# Side-chain replacements in a minibinder for a MoaD/ThiS family protein

This site on a MoaD/ThiS family protein from Halobacteria poses a mixed chemical problem. Its strands expose nonpolar and aromatic side chains, while the neighboring loops present both positive and negative charges. A binder has to cover the greasy surface without leaving buried polar groups unpaired.

Target sequence: MQVEVNCYGAVGEAVGGKSHEMTLEDGATVRTVVERLDERAPGLLDRLLHDDPKPLVVMRNVRHVSIQDGGGTRLEDGDTLALSDPPMPEG

Starting design, a helical minibinder of 94 residues: SNKVDKELEKIRNELLDLILKMYGVKKPSKELKKMIIKFLKAMEDDDLRIFYELMKKGLSDKELAKEINKNLGDKFAYIAMGIFYVVNKYLEKQ

Backbone model:
């Protein structure tokens, strides 16, 4: 399956770009994607799994994965993931 | 101008309603509404208008996510996703 991964702000800088097209096996999850990105930006997986040192915001399409299965949220062909830091009140 | 400011305020209020409707939020708190408006005020006028037109189309979740990333600048696509995140977190607490 094909998914688009959009990494905003500091997350995008850490992984080496905003937009990443990924070919994944059927049954792949949010964790699968973050594991691949963790190779470029060590620490993203800990943020996903343990909120350490801070949470990773992951939106599947326009829905936060915490209201689904978190890192275990299954992906579908044509999904868009948005990865970012938590939004901050003062900018 | 005063006329443009009133138009943008109307757009922000309509966007607020569209966003809440999309997520099925029936009785939003004053705090939630203020936070969404704060993010909408952080958008530049042209991007706010584009976001408004996209939200009016009644796109599916997949279509909307793709169109936001395609049509808004990176900073403002991030703000739009931030708004959606805030609404999702509000729903988790309800």
């Amino acid at each position: 399956m094909q998914v688009e991964v959009n990494c905003y702000g500091a997350v995008g800088e850490a992984v080496g770009g905003k937009s990443h097209e990924m070919t994944l096996e059927d049954g792949a999850t949010v964790r699968t994607v973050v594991e691949r990105l963790d190779e470029r930006a060590p620490g993203l997986l800990d943020r996903l799994l343990h909120d350490d040192p801070k949470p990773l915001v992951v939106m599947r399409n326009v829905r936060h994965v915490s209201i689904q299965d978190g890192g275990g949220t299954r992906l579908e062909d044509g999904d868009t993931l948005a990865l970012s830091d938590p939004p901050m009140p003062e900018g | 101008s005063n006329k443009v400011d009133k138009e943008l305020e109307k757009i922000r209020n309509e966007l607020l309603d569209l966003i809440l409707k999309m997520y099925g939020v029936k009785k939003p708190s004053k705090e939630l509404k203020k936070m969404i408006i704060k993010f909408l005020k952080a958008m530049e006028d042209d991007d706010l208008r584009i976001f408004y037109e996209l939200m009016k189309k009644g796109l599916s979740d997949k279509e909307l996510a793709k169109e936001i990333n395609k049509n808004l600048g990176d900073k403002f696509a991030y703000i739009a996703m931030g708004i959606f995140y805030v609404v999702n977190k509000y729903l988790e607490k309800q």

All structures and binding effects here are computed rather than measured, so they may be mistaken. Each design is compared with the parent sequence, meaning the best one so far. Target residues are always labeled as such, and all others belong to the binder.

## Design 1: Y23F

Y23F makes no appreciable difference to the calculation and is not kept. This helix 1 ring still rests on target R63, but without its hydroxyl it cannot hydrogen-bond to the backbone of target V62. That bond appears dispensable.

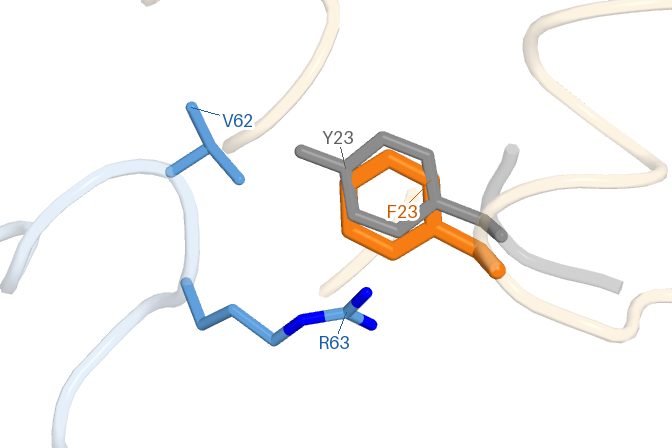
Y23F beside target V62 and R63, with the old side chain in gray, the new one in orange and target residues in blue. Here and below, any dashes link polar atoms that lie close in one sampled model; only those that persist from model to model count as bonds in the text.

## Design 2: Y85T

The calculation is indifferent to Y85T, so tyrosine stays. From helix 5, Y85 spans target V57, M59, H64 and P87, whereas threonine reaches only the histidine. New packing of Y78 on target P87 and F84 on target M59 may make up the difference.

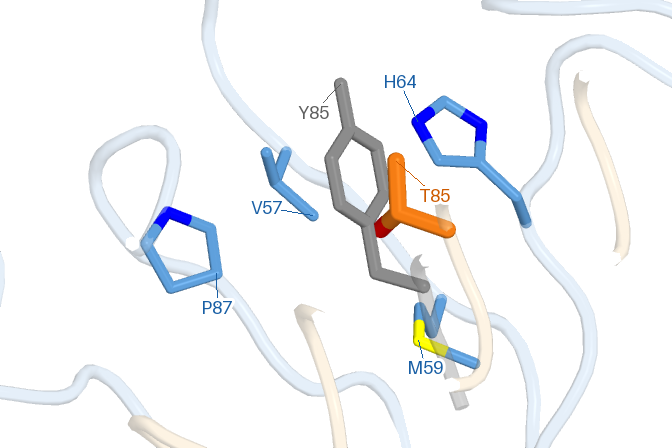
Y85T with target V57, M59, H64 and P87.

## Design 3: Y23K and A65L

Together, Y23K and A65L are expected to hurt, and both are dropped. Lysine only grazes target V62 and R63, giving up the ring's packing and hydrogen bond. In helix 4, leucine keeps alanine's contacts with target N61 and T80 and adds target V62. Either the missing ring or crowding at position 65 could be responsible.

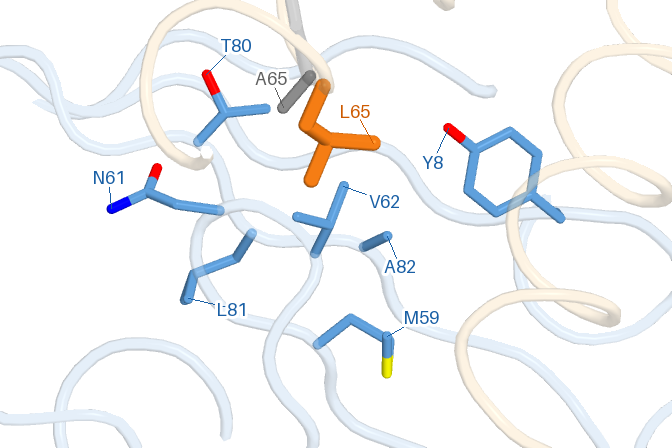
A65L among target residues including N61, V62 and T80.

## Design 4: A77V and Y78W

A77V with Y78W comes out level with the parent sequence, which stands. Both sit in helix 5. Valine lies against target Y8, as alanine does. Tryptophan meets target G9, abandoning tyrosine's packing on target Y8 and S84 and its hydrogen bond to the backbone of target D85. A new contact between M81 and target Y8 may compensate.

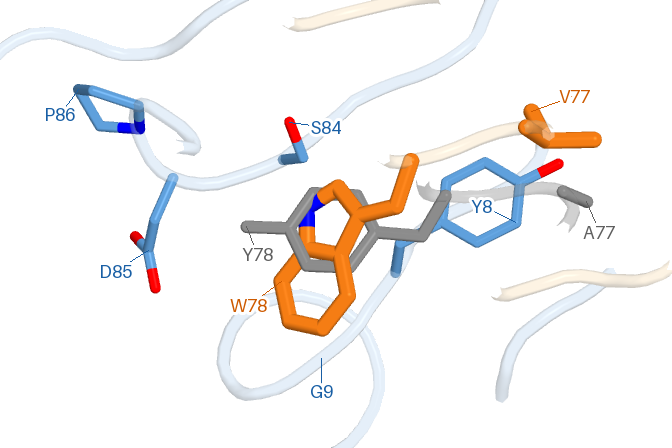
A77V and Y78W near target Y8, G9, S84 and D85.

## Design 5: K62R and N69I

K62R plus N69I is expected neither to help nor to hurt, and is not adopted. In helix 4, arginine preserves lysine's salt bridges to target E76 and D79, but loses a hydrogen bond to the backbone of target D77 and approaches the like charge of target R60. Isoleucine trades asparagine's hydrogen bond with target Y8 for packing on target T80. The gains and losses may cancel.

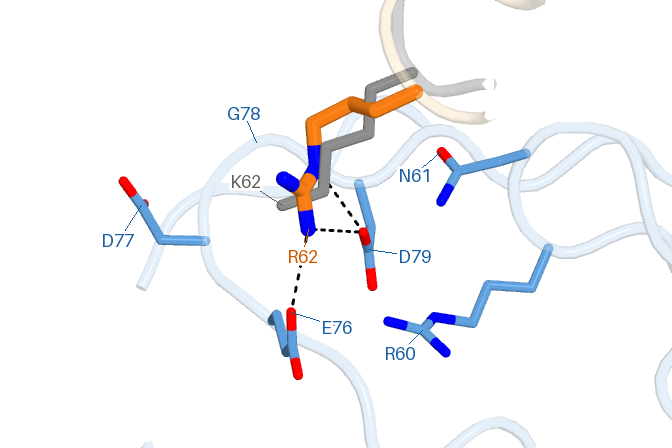
K62R with target R60, N61, E76, D77 and D79.

## Design 6: E92V

E92V leaves the prediction about where it is, and glutamate remains. Near the end of helix 5, valine still touches target I67 but cannot hydrogen-bond to target S66. That bond may be worth little because water can satisfy the same groups.

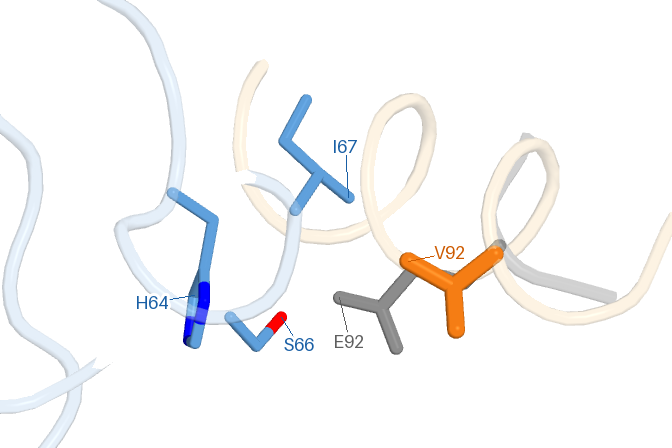
E92V beside target H64, S66 and I67.

## Design 7: L64W and K89T

The calculation disfavors L64W with K89T, so neither is retained. Tryptophan in helix 4 contacts target V62 just as leucine does, finding no new partner for its bulk. In helix 5, threonine loses lysine's marginal contact with target S66. Packing of Y78 on target Y8 and N88 on target R63 also disappears, but these contacts do not clearly explain the result.

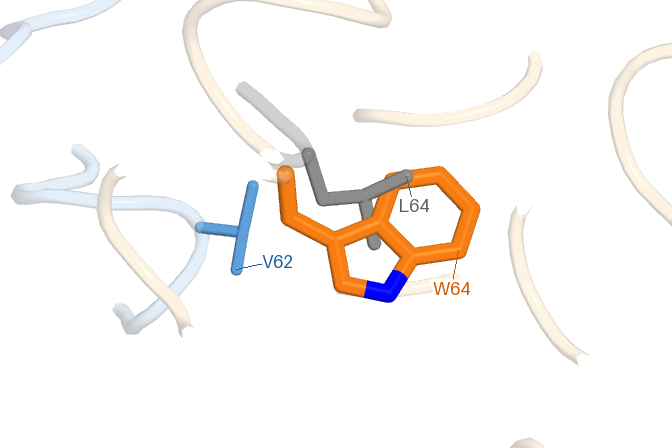
L64W against target V62.

## Design 8: L64P and E92Q

L64P combined with E92Q is expected to hurt greatly and is discarded. Proline loses leucine's hold on target V62, while glutamine stays on target I67 without the hydrogen bond to target S66. Since E92V loses that bond harmlessly, proline is the likelier cause. It lacks a backbone amide hydrogen and may distort helix 4.

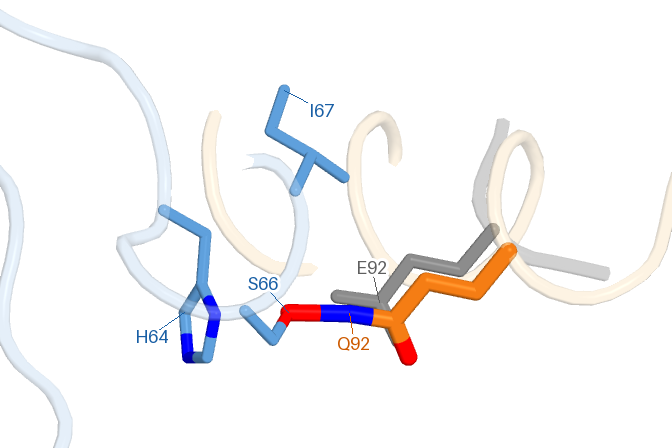
E92Q near target H64, S66 and I67.

## Design 9: Y78I

Y78I is neutral in the calculation, leaving the parent sequence in place. Isoleucine merely brushes target Y8 and gives up target S84 and D85. Tyrosine's contacts seem to contribute little, or are offset as F84 settles against target M59.

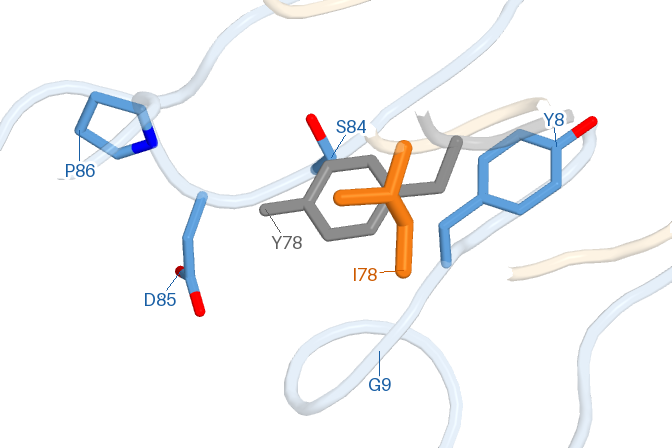
Y78I with target Y8, S84 and D85.

## Design 10: F84I

No real change is expected from F84I, and it is not carried forward. Isoleucine in helix 5 keeps the ring's contact with target V62 and adds target M59, while Y85 slips off target H64. An aliphatic side chain apparently covers this nonpolar spot about as well as an aromatic one.

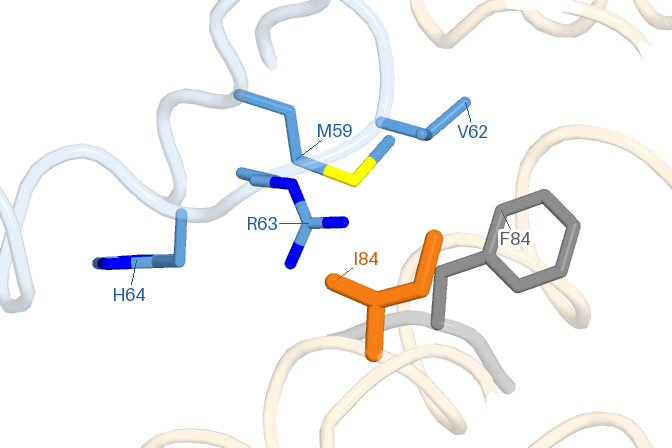
F84I beside target M59, V62, R63 and H64.

## Design 11: Y78M

Y78M is neither favored nor disfavored, so tyrosine stays again. Methionine maintains packing on target Y8 but loses the contacts with target S84 and D85. With three quite different replacements tolerated, position 78 looks permissive.

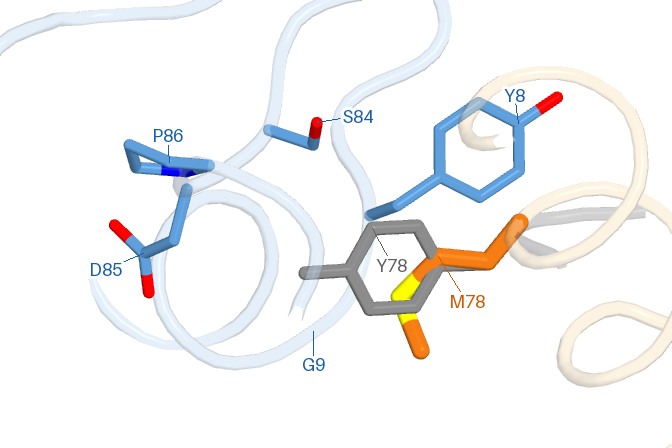
Y78M near target Y8, S84 and D85.

## Design 12: K38V and D61P

The pair K38V and D61P is disfavored by the calculation and set aside. Valine in helix 2 loses lysine's hydrogen bond to the backbone of target P89. Proline in helix 4 touches target N61, in place of aspartate's packing on target V62 and salt bridge to target R63. Either loss could matter, as could proline's backbone constraint.

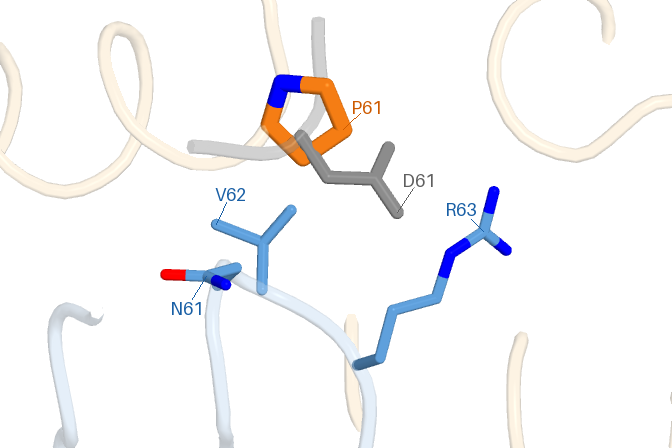
D61P with target N61, V62 and R63.

## Design 13: Y23F and N88S

Y23F with N88S is expected to help, and this design becomes the parent sequence. Phenylalanine again keeps the packing on target R63. In helix 5, asparagine hydrogen-bonds to the backbones of target V62 and H64. Serine keeps only the latter bond, and its packing shifts from target R63 and H64 to target H64 and I67. The M22 backbone also gains a hydrogen bond to target R63.

Because Y23F alone is neutral, the gain seems to need N88S, by itself or in combination. The smaller side chain may fit this loop more comfortably.

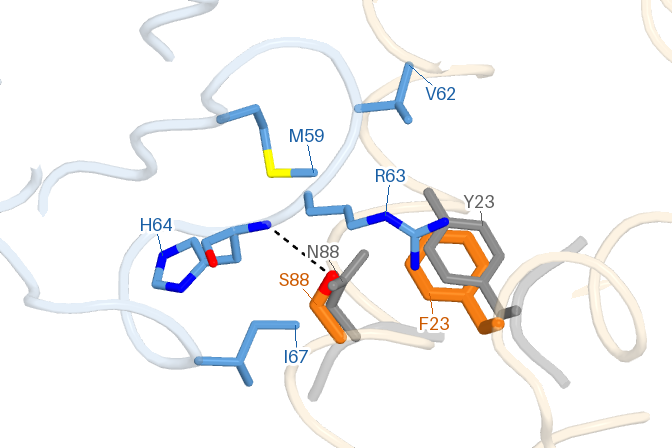
N88S and Y23F around target V62, R63, H64 and I67.

## Design 14: K66N

Against the new parent sequence, K66N is disfavored, and lysine stays. From helix 4, lysine reaches the backbone of target G78, whereas the shorter asparagine hydrogen-bonds to target T80. Lysine's length, or its positive charge beside an acidic loop, may be what matters.

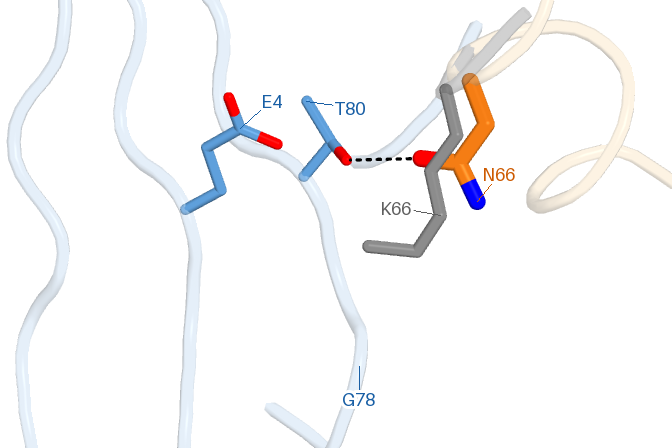
K66N with target E4, G78 and T80.

## Design 15: S88D

The calculation favors S88D, which joins F23 in the parent sequence. Aspartate retains serine's hydrogen bond to the backbone of target H64 and its packing on target H64 and I67. It adds packing and a salt bridge with target R63, which in turn lets go of D61 and the M22 backbone. This exchange suggests that position 88 is a better place from which to pair with the arginine, since one short side chain engages both the charge and the loop backbone.

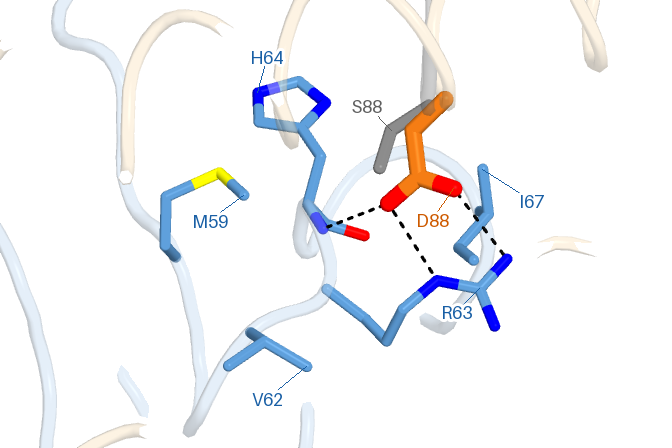
S88D among target V62, R63, H64 and I67.

## Design 16: N69Y

N69Y is expected to hurt and is not kept. In the current parent sequence, asparagine hydrogen-bonds to target N6 and Y8. Tyrosine instead lies against target Y8 and T80, which lose their contacts with A77 and A65, respectively. Isoleucine is tolerated here alongside K62R in an earlier background, so the ring's bulk may matter more than the missing bonds.

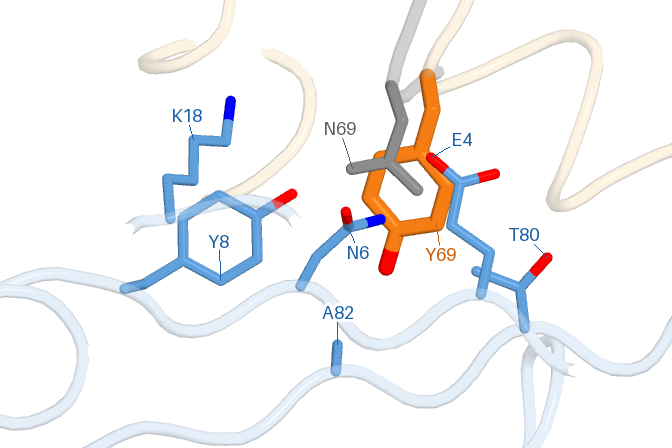
N69Y near target N6, Y8 and T80.

## Design 17: F23Y and K38S

Combining F23Y with K38S is disfavored, and the parent sequence holds. Tyrosine restores the hydrogen bond to the backbone of target V62. Serine scarcely reaches the target's tail, where lysine lies along target P89, E90 and G91. The earlier equivalence of the two rings points toward K38S, although the hydroxyl could behave differently now that D88 is present.

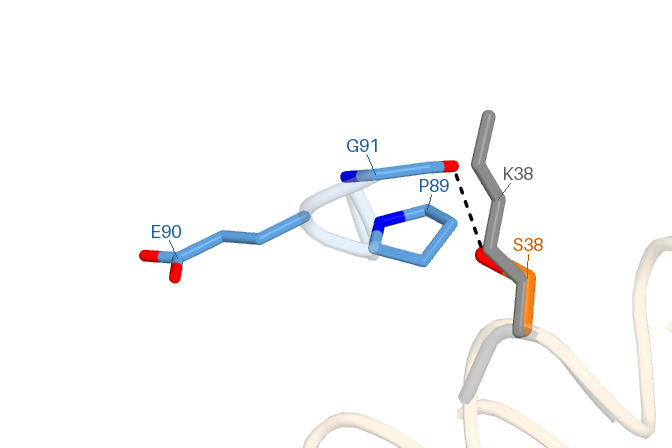
K38S beside target P89, E90 and G91.

## Design 18: D61F and K89P

The calculation strongly disfavors D61F with K89P, and both are dropped. Phenylalanine extends aspartate's contact with target V62 to target N61 and R63, but K62 loses its salt bridge to target E76. Position 89 hardly meets the target before or after. Proline may disrupt helix 5 right beside D88, though the two replacements are not tested separately.

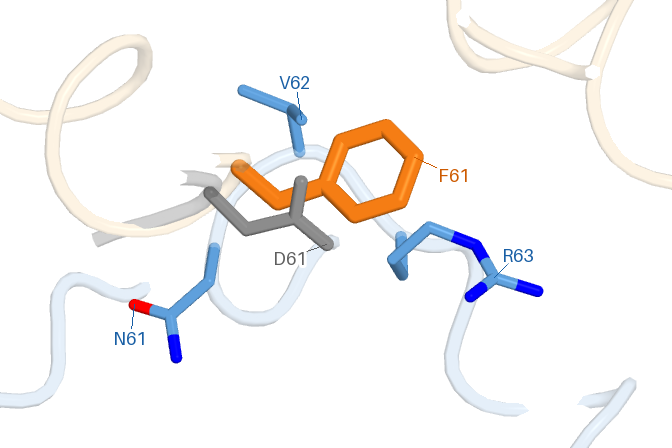
D61F with target N61, V62 and R63.

## Design 19: F39V

F39V is expected to hurt, so phenylalanine remains. From helix 2, its ring rests on target P87 and P89, while valine makes no lasting contact. K38 also loses its packing on target P89. Aromatic faces pair well with proline rings, and valine is probably too short to substitute.

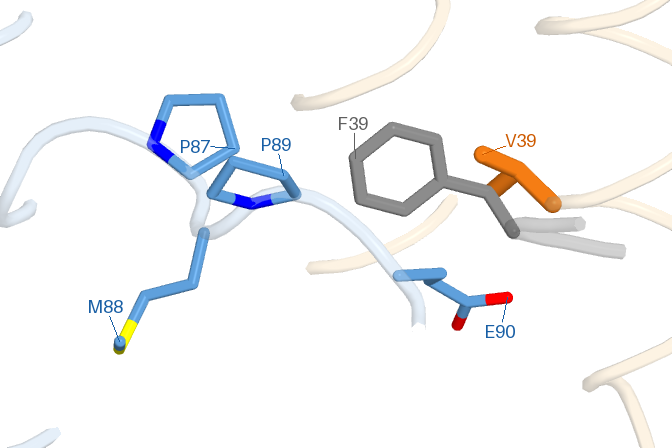
F39V near target P87, M88, P89 and E90.

## The resulting sequence

Design 15 is the best overall. It differs from the start by Y23F and N88D, is strongly favored over it by the calculation, and has a confidently predicted interface.

Final sequence: SNKVDKELEKIRNELLDLILKMFGVKKPSKELKKMIIKFLKAMEDDDLRIFYELMKKGLSDKELAKEINKNLGDKFAYIAMGIFYVVDKYLEKQ

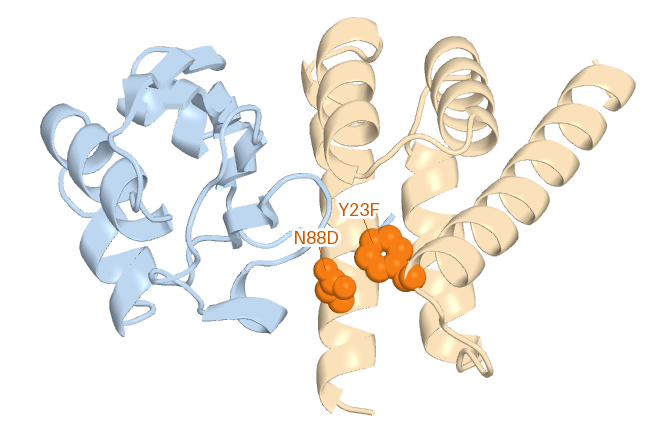
The final complex, with the target in pale blue, the binder in pale orange and the replaced side chains F23 and D88 as orange spheres.

## What this target wants from a binder

The predictions favor a short, acidic side chain at position 88, able to pair with target R63 while hydrogen-bonding to the backbone of target H64. Nonpolar packing surrounds this loop, with a ring at position 23 against target R63, and L64 and F84 against target V62. Isoleucine also serves at position 84.

Elsewhere, single replacements support an aromatic ring at position 39 for the prolines of the target's tail, lysine at 66 for the backbone of target G78, and something smaller than tyrosine at 69. Paired replacements suggest, less firmly, keeping a long side chain at 38 and a small one at 65. Lysine or arginine at 62 can pair with target E76 and D79. Positions 78, 85 and 92 tolerate the replacements tried in the starting design, despite their visible contacts.

The predictions argue against shortening the side chains that reach the target's tail, and against adding bulk along helix 4. Proline in helices 4 and 5 is also best avoided: it is never tested alone, but every design that introduces it is disfavored.